Mutating a minibinder against a Halorussus tail assembly chaperone

The target is the tail assembly chaperone from Halorussus, or possibly one domain of it: MTRNETRIDFAEERDRLDAKLDELAEVVAETDEESVEHEEAVMEANQIESQFLPGLHWASEEFDDSTVRIGGLTTGERGRVLDRVRAAQRQQVGFDPAEGPPEGLATPFWCAAGIEEAPFLDGHEFETKVRAVRSLPPQFTAWLEHRIDDLTTLDHDTGNSFAARVEAKKRRSGRDSSTPEQS

The starting binder is: SRRERRRRLLRRKLKALRHAQRKFEEQQQAIEDADDGDDGDVQMFDLERRYRKKLGAIERAYQSRLQ

Structure prediction before any mutation:
């Protein structure tokens, strides 16, 4: 069992993401087109519109607005996923260890490790879950991976890292309305 | 003009890509400096995965806006 578990209702999640789009639209309207905050809001809104909502609309239709139960990955589960991704990567044509895994290669393994319950699962064995996830639309698995990733990453990369603290301080210092965007 | 708007968007895309690369390199260096063995391998895997996802998000966002 993972430590940071949550249950997500597909219909409620669609409503949450719709509300998030409204928030992001306000951020986009209120921020400098050249700012990092503007760019991040645009990227998040695009991801919601192009992947997450289409995936959840599919899932609601397919499973009658069911739920999933997910959890963040433990250290051991992350190690298992790493091993499986490395094994899958070595089998790819044109394998280049310097490039790292392509986007999406880890998704079935990450999702399989993080799902506890879902309408598309036949059992709880890891490899059975991998096969189930591989049969799902990529827009839906992108959403699922994202939510599991949020539970796994304890916000280290976005709120508490030294780099994030430096960026926050730069934004406060640069919030003088007359400071021009550079580079 | 439409051509000038497109040039501005492409310049912004390149700026976003370089910013993402710079952040990746800083975090990569931090993981290497910690030299935490197997935990470092897992941290590097997570970082590379997030970086690849970030690059994909940038590409999709600018592809949409460039139409």
């Amino acid at each position: 069992m993972t430590r940071n578990e949550t249950r997500i209702d597909f219909a409620e999640e669609r409503d949450r993401l719709d509300a998030k789009l409204d928030e992001l639209a306000e951020v986009v309207a209120e921020t400098d087109e050249e700012s990092v905050e503007h760019e991040e809001a645009v990227m998040e809104a695009n991801q919601i519109e192009s992947q997450f909502l289409p995936g959840l609309h599919w899932a609601s239709e397919e499973f009658d607005d069911s739920t999933v139960r997910i959890g963040g990955l433990t250290t051991g589960e992350r190690g298992r996923v790493l091993d499986r991704v490395r094994a899958a990567q070595r089998q790819q044509v044109g394998f280049d260890p310097a490039e790292g895994p392509p986007e999406g290669l880890a998704t079935p393994f990450w999702c399989a490790a993080g799902i506890e319950e879902a309408p598309f699962l036949d059992g709880h064995e890891f490899e059975t879950k991998v096969r189930a996830v591989r049969s799902l639309p990529p827009q839906f698995t992108a959403w699922l991976e994202h939510r599991i990733d949020d539970l796994t990453t304890l916000d280290h990369d976005t709120g508490n890292s030294f780099a994030a603290r430096v960026e926050a301080k730069k934004r406060r210092s640069g919030r003088d309305s007359s400071t021009p965007e550079q580079s | 003009s439409r051509r000038e708007r497109r040039r501005r968007l492409l310049r912004r895309k390149l700026k976003a890509l370089r910013h993402a690369q710079r952040k990746f390199e800083e975090q990569q260096q931090a993981i290497e400096d910690a030299d935490d063995g197997d935990d470092g391998d897992v941290q590097m895997f997570d970082l590379e995965r997030r970086y690849r996802k970030k690059l994909g998000a940038i590409e999709r966002a600018y592809q949409s806006r460039l139409q």

All structures and binding effects here are model predictions, and experiments might show something different.

The first variant changes the binder's arginine 12 to asparagine and valine 42 to glutamine. Arg12, on the first helix, lies against target Glu33 and Glu34 and forms salt bridges with target Glu33 and Glu39. Val42, on the second helix, rests on target Arg78. Is this variant predicted to bind more strongly than the starting design?

Result: No, weaker. It has no reliable placement on the target. Losing a positive charge beside the glutamates could be responsible, as could making Val42 polar.

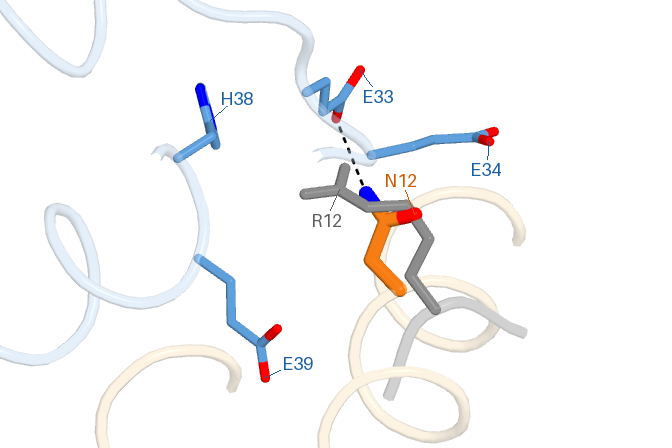
Arginine 12 to asparagine near target Glu33, Glu34 and Glu39, with the old side chain gray, the new one orange and target residues blue. These views use one predicted model apiece and draw its polar contacts as dashes; the text goes by what most predictions agree on, which may be fewer bonds.

Next, phenylalanine 45 goes to glutamine and arginine 65 to leucine. Phe45 sits on target Val81, Leu82 and Val85, while Arg65 pairs with target Glu39. Do these mutations compromise predicted binding?

Result: Yes, severely, leaving the binding position uncertain. Glutamine seems a poor partner for a hydrophobic patch, but a salt bridge is removed in the same step.

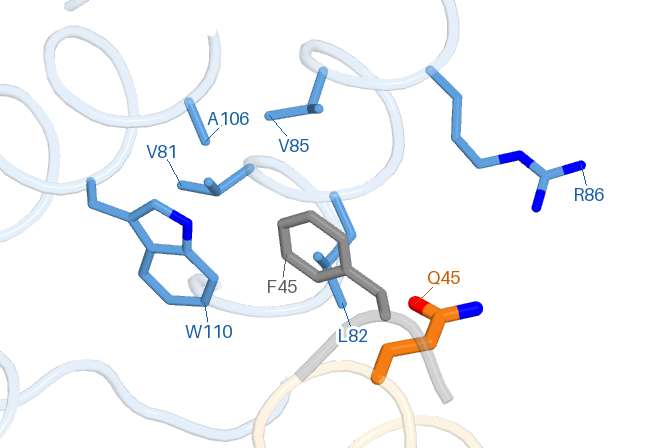
Phenylalanine 45 to glutamine, with target Val81, Leu82, Val85 and Trp110.

The binder's Asp41 only grazes target Leu82. Its Arg49 lies against target Ala106 and Trp110 and makes salt bridges with target Glu145 and Asp149. Does changing aspartate 41 to leucine and arginine 49 to glutamine give a stronger predicted binder?

Result: No, a much weaker one, with no dependable docked structure. Position 49 is the likelier culprit, since glutamine is shorter and uncharged.

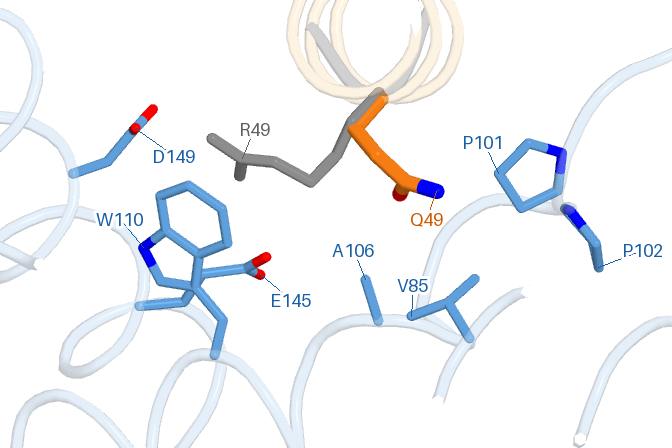
Arginine 49 to glutamine, overlaid on the earlier design's pose, with target Trp110, Glu145 and Asp149.

Gln21, on the binder's first helix, has no lasting contact with the target. True or false: the glutamine 21 to lysine variant would outperform the best design so far in predicted binding.

Result: False, the two would tie. Lysine finds no regular partner either, which probably explains the tie. The mutation is not kept.

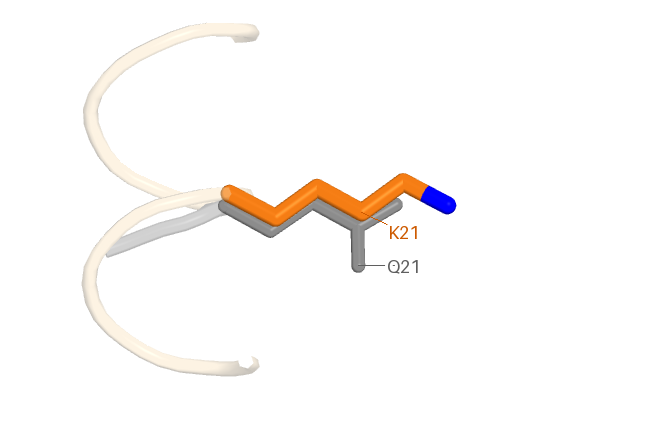
Glutamine 21 to lysine, with no target residue near enough to draw.

Tryptophan offers a larger aromatic surface than the binder's Phe45, which rests on target Val81, Leu82 and Val85. Is the phenylalanine 45 to tryptophan variant a stronger predicted binder than the best design so far?

Result: No, weaker, and its placement becomes unclear. This mutation is made alone, so the patch appears to care about size and shape as well as hydrophobicity.

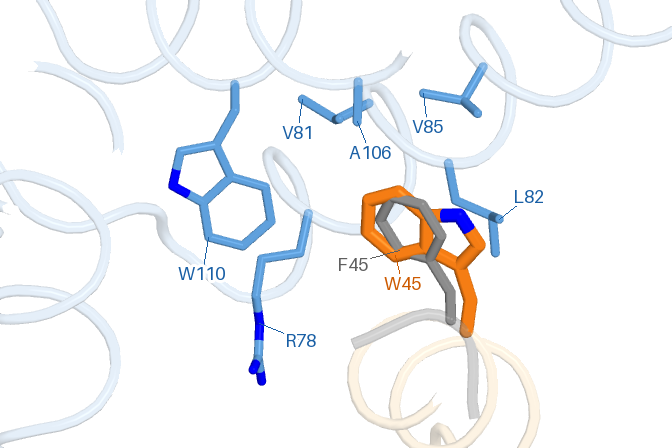
Phenylalanine 45 to tryptophan, with target Val81, Leu82, Val85 and Trp110.

The binder's Arg60 forms a salt bridge with Glu103, in a target loop. Does arginine 60 to histidine compromise predicted binding?

Result: Yes, it does, and the complex is no longer modelled with confidence. Histidine is shorter and mostly neutral, so arginine's reach, charge or both seem to matter.

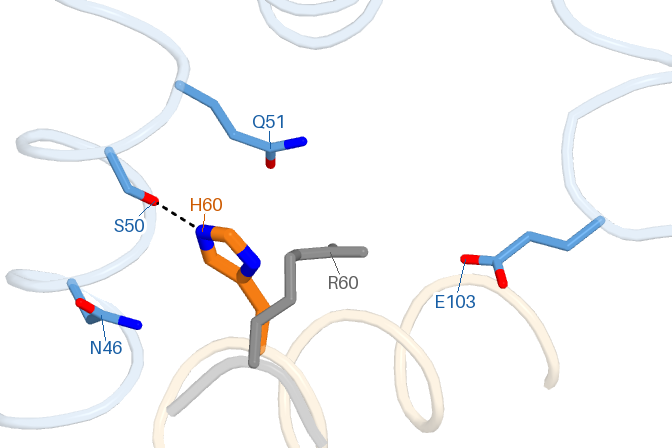
Arginine 60 to histidine, with target Gln51 and Glu103.

Now alanine 16 goes to proline and arginine 49 to lysine. Ala16 brushes target Glu39, and Arg49 spans target Trp110 and the acidic Glu145 and Asp149. Is this variant expected to bind more strongly?

Result: No, it is far weaker, without a trustworthy binding position. Lysine keeps the charge but lacks arginine's flat, hydrogen-bonding tip. Proline may also disrupt the first helix, so this does not show that lysine alone would fail.

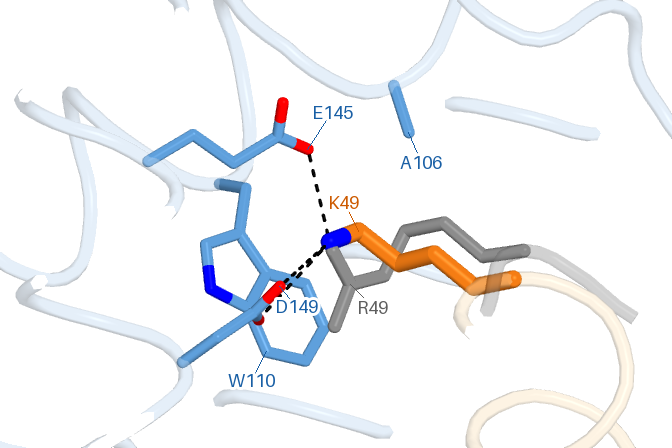
Arginine 49 to lysine, with target Ala106, Trp110, Glu145 and Asp149.

The binder's Arg52 skims a target loop at Glu99, Gly100, Pro101 and Glu103, and its Arg65 pairs with target Glu39. True or false: a variant with arginine 52 to aspartate and arginine 65 to asparagine would be predicted to beat the best design so far.

Result: False, it would fall far behind, with no clear docking arrangement. Aspartate may be repelled by the acidic loop, though its effect cannot be separated from the change at 65.

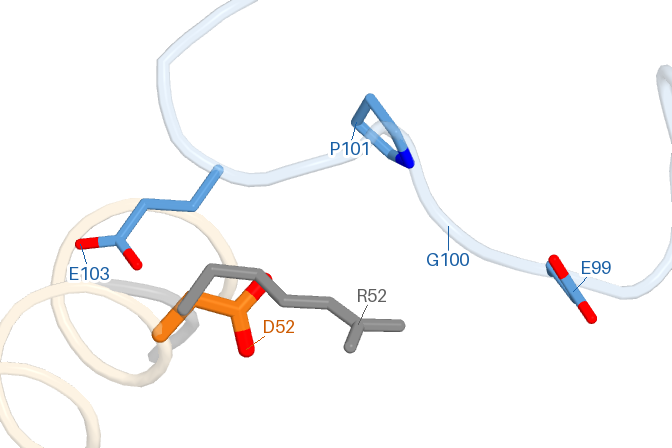
Arginine 52 to aspartate, with target Glu99, Gly100, Pro101 and Glu103.

The next variant combines lysine 15 to leucine, aspartate 41 to tryptophan and arginine 52 to lysine. The old residues make only light contact: Lys15 with target Glu34, Asp41 with target Leu82, and Arg52 with the target loop around Gly100. Is it a stronger predicted binder than the best design so far?

Result: No, weaker, and it cannot be placed reliably. Such faint contacts do not explain the loss, although tryptophan's bulk or the missing charge at 15 might contribute.

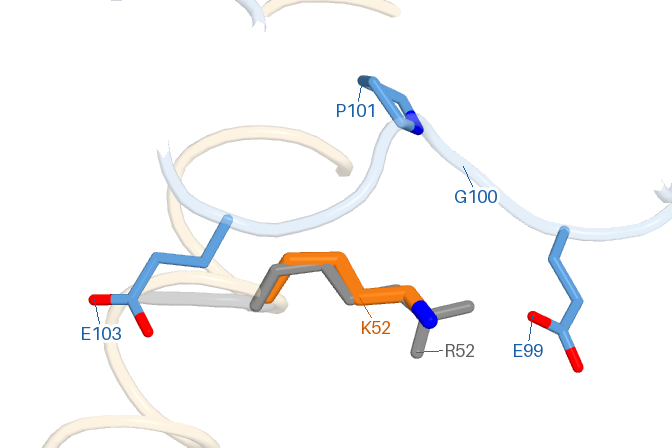
Arginine 52 to lysine, with target Glu99, Gly100, Pro101 and Glu103.

Here arginine 49 goes to isoleucine, arginine 50 to glutamine and arginine 65 to isoleucine. Arg49 holds target Trp110, Glu145 and Asp149, Arg50 grazes target Asp149 and Thr153, and Arg65 pairs with target Glu39. Does this compromise predicted binding?

Result: Yes, and the binder shifts on the target. Ile49 rests on target Pro101, while Gln50 and Ile65 find no consistent partner. The binder's Arg12 loses its salt bridge and Tyr62 its hydrogen bond to target Glu39, and Phe45 leaves target Val81. Removing so much positive charge plausibly loosens the hold on this acidic surface.

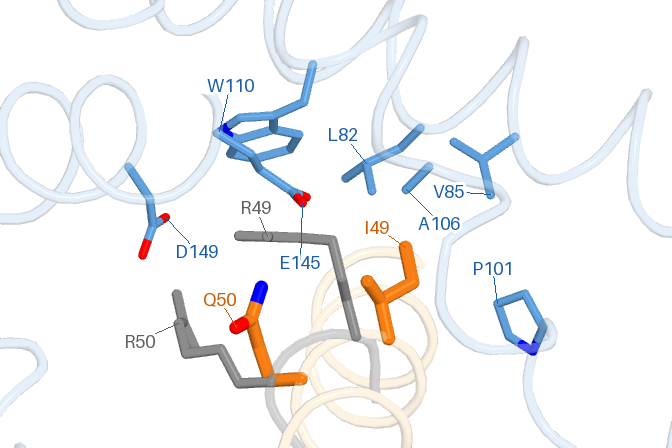
Arginine 49 to isoleucine and arginine 50 to glutamine, with target Pro101, Trp110, Glu145 and Asp149.

The binder's Lys54 leans on target Met43, and its Arg60 pairs with target Glu103. Do lysine 54 to phenylalanine and arginine 60 to glutamate make a stronger predicted binder?

Result: No, a far weaker one, whose position is unresolved. Glutamate at 60 would face a like charge, which fits the earlier loss with histidine, but the ring at 54 may also hurt.

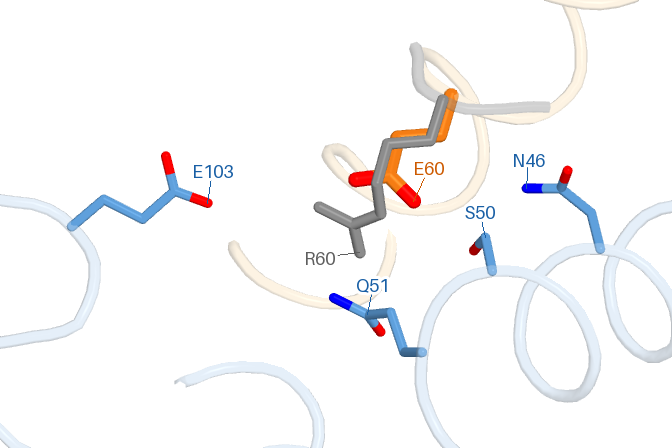
Arginine 60 to glutamate, with target Gln51 and Glu103.

The binder's Asp39 makes no persistent contact with the target. True or false: the aspartate 39 to leucine variant would outperform the best design so far in the predictions.

Result: True, it would, and Leu39 is carried forward. It only brushes target Thr75. Elsewhere, the binder's Arg50 settles against target Asp149, and Arg12 loses its salt bridge to target Glu33. The new contact seems too slight to explain the gain, and shedding a negative charge against an acidic target may matter more.

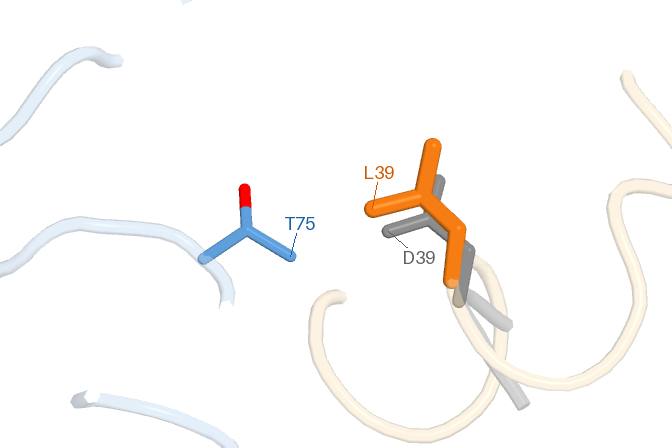
Aspartate 39 to leucine, with target Thr75.

The binder's Ala57 and Ala61 both lightly touch target Met43, and Ala61 also grazes target Asn46. With alanine 57 to arginine and alanine 61 to lysine, is the variant predicted to bind more strongly than the best design so far?

Result: No, much more weakly, and no convincing complex emerges. Long side chains probably do not fit this close to the target helix, even when positively charged.

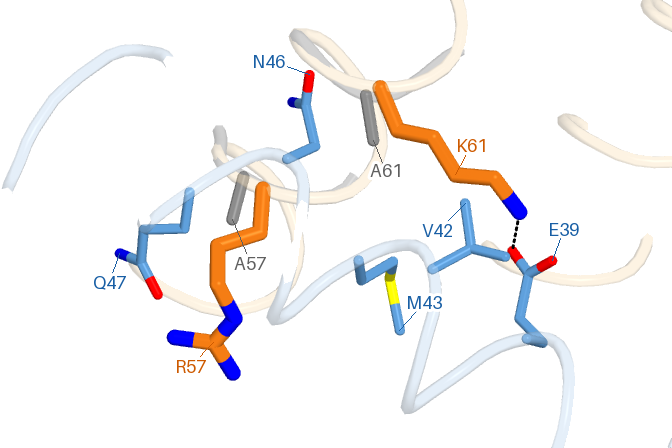
Alanine 57 to arginine and alanine 61 to lysine, with target Glu39, Met43 and Asn46.

Next come arginine 11 to asparagine, leucine 39 to phenylalanine and isoleucine 58 to proline. Arg11 now forms a salt bridge with target Glu34, Leu39 brushes target Thr75, and Ile58 rests on target Met43. Do these mutations compromise predicted binding?

Result: Yes, badly, and the docking becomes unreliable. Proline is the chief suspect, since it lacks the backbone hydrogen that a helix needs, though it is not tested alone.

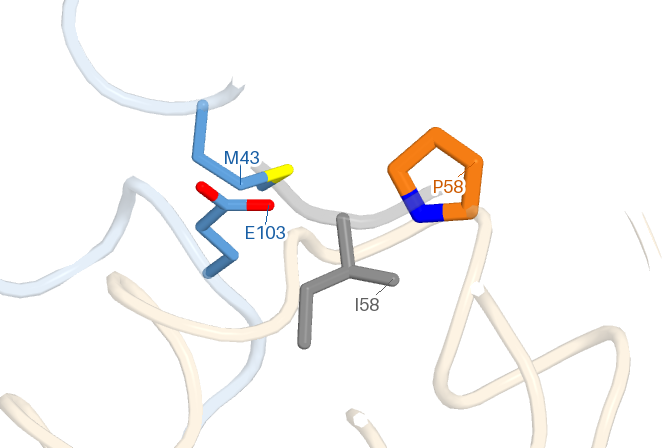
Isoleucine 58 to proline, overlaid on the earlier design's pose, with target Met43 and Glu103.

The binder's Arg11 pairs with target Glu34, while its Gln43 has no stable partner. Is a variant with arginine 11 to histidine and glutamine 43 to methionine a stronger predicted binder?

Result: No, it binds about as well, and neither mutation is kept. His11 only skims target Glu34, the new methionine makes no lasting contact, and the binder's Val42 gains contact with target Gly79. The salt bridge at 11 looks dispensable, unless something else offsets its loss.

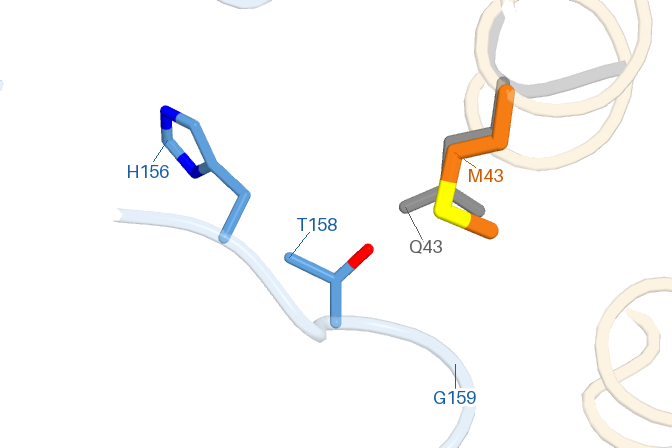
Glutamine 43 to methionine, with target His156, Thr158 and Gly159.

In the best design so far, Ala61 grazes target Met43 and Asn46, and Arg65 makes only light contact with target Glu39 and Val42. True or false: adding alanine 61 to serine and arginine 65 to glutamine would improve predicted binding.

Result: True, and both are kept. Ser61 nestles against target Met43 and Asn46, and Gln65 against target Val42. The binder's Ser64 gains a hydrogen bond to target Asn46 and Arg12 settles on target Glu33, while Tyr62 lets go of target Glu39. Serine may be small enough to fit where lysine is not. Arginine is evidently not essential at 65, so the earlier losses involving it may owe much to their companion mutations.

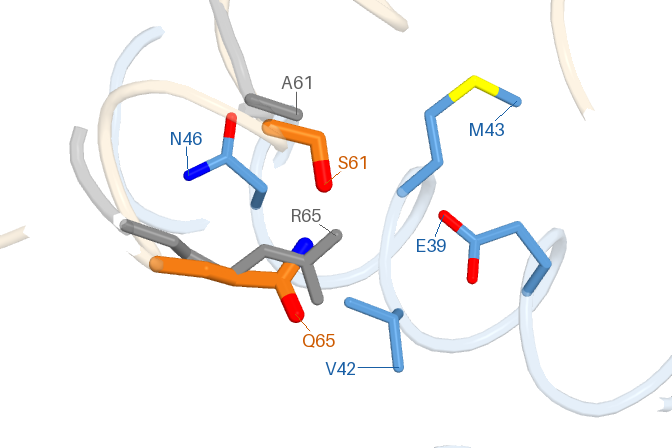
Alanine 61 to serine and arginine 65 to glutamine, with target Glu39, Val42, Met43 and Asn46.

Now glutamine 43 goes to asparagine, glycine 56 to asparagine and serine 64 to isoleucine. Gln43 here skims target Asp155 and His156, Gly56 has no regular contact, and Ser64 hydrogen-bonds to target Asn46. Is this variant a stronger predicted binder than the best design so far?

Result: Yes, stronger, and all three are carried forward. Asn43 hydrogen-bonds to target Arg78, and Asn56 lies against target Glu103 and hydrogen-bonds to it. Ile64 rests on target Asn46, while Ser61 trades its packing there for a hydrogen bond. The added polar contacts probably help, but no single mutation can take the credit.

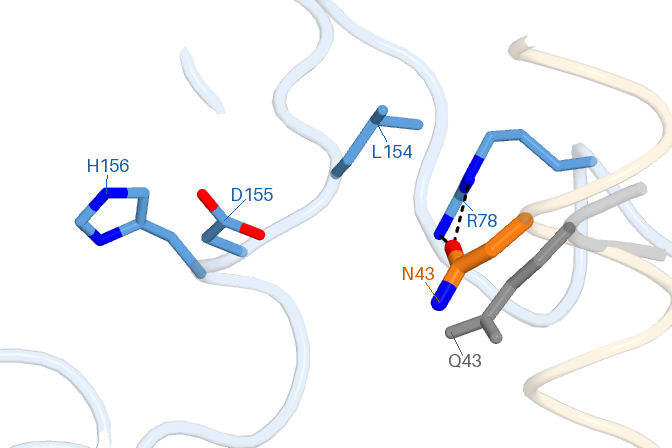
Glutamine 43 to asparagine, with target Arg78, Leu154, Asp155 and His156.

The binder's Lys13 has no steady partner, and its Ile58 sits on target Met43. Do lysine 13 to tyrosine and isoleucine 58 to leucine compromise predicted binding?

Result: No, they improve it, and both are kept. Tyr13 brushes target Glu39, and Leu58 stays on target Met43. The binder's Ala16 now presses against target Glu39, and Lys54 against target Glu40. Leucine suits a helix better than isoleucine and may let the binder sit more snugly, though tyrosine could contribute too.

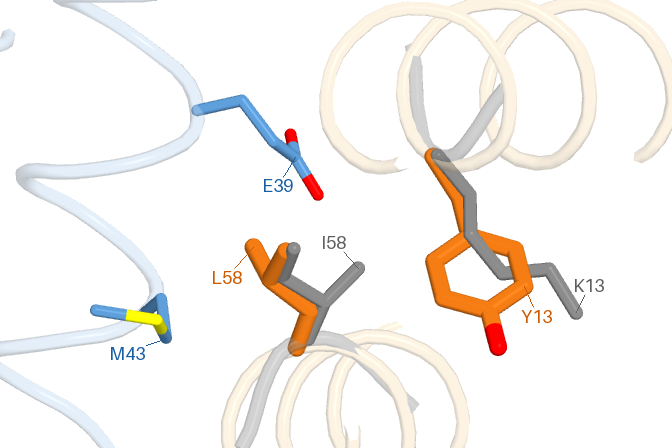
Isoleucine 58 to leucine and lysine 13 to tyrosine, with target Glu39 and Met43.

That variant is the best design overall. It carries Tyr13, Leu39, Asn43, Asn56, Leu58, Ser61, Ile64 and Gln65, and is predicted to bind far better than the start, with a confidently modelled interface.

Its sequence is: SRRERRRRLLRRYLKALRHAQRKFEEQQQAIEDADDGDLGDVNMFDLERRYRKKLNALERSYQIQLQ

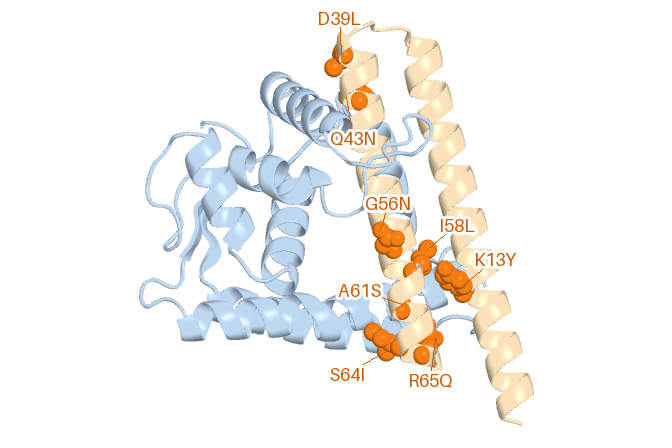
The final complex, with the target pale blue, the binder pale orange and side chains that differ from the start as orange spheres.

For this target, the predictions favor a hydrophobic anchor with positive charges nearby. Binder Phe45 covers target Val81, Leu82, Val85 and Trp110, and fits better than tryptophan. Binder Arg49 and Lys53 pair with target Glu145 and Asp149, beside hydrogen bonds from Arg50 to the target backbone. Every variant replacing Arg49 fares worse, though each has other mutations. Binder Arg60, which ends up hydrogen-bonded to target Gln51, is also best retained. Target Arg78 takes a salt bridge from binder Asp46, a hydrogen bond from Asn43 and packing from Val42.

Around target Met43 and Asn46, the predictions favor small residues at binder positions 57 and 61, with aliphatic ones at 58 and 64. Neutral amides at 56 and 65 hydrogen-bond to target Glu103 and Glu39, while binder Arg11, Arg12 and Lys54 pair with target Glu34, Glu39 and Glu40, respectively. The predictions argue against prolines within the helices, long side chains at 57 and 61, and negative charges at 39 or facing the target's acidic loop.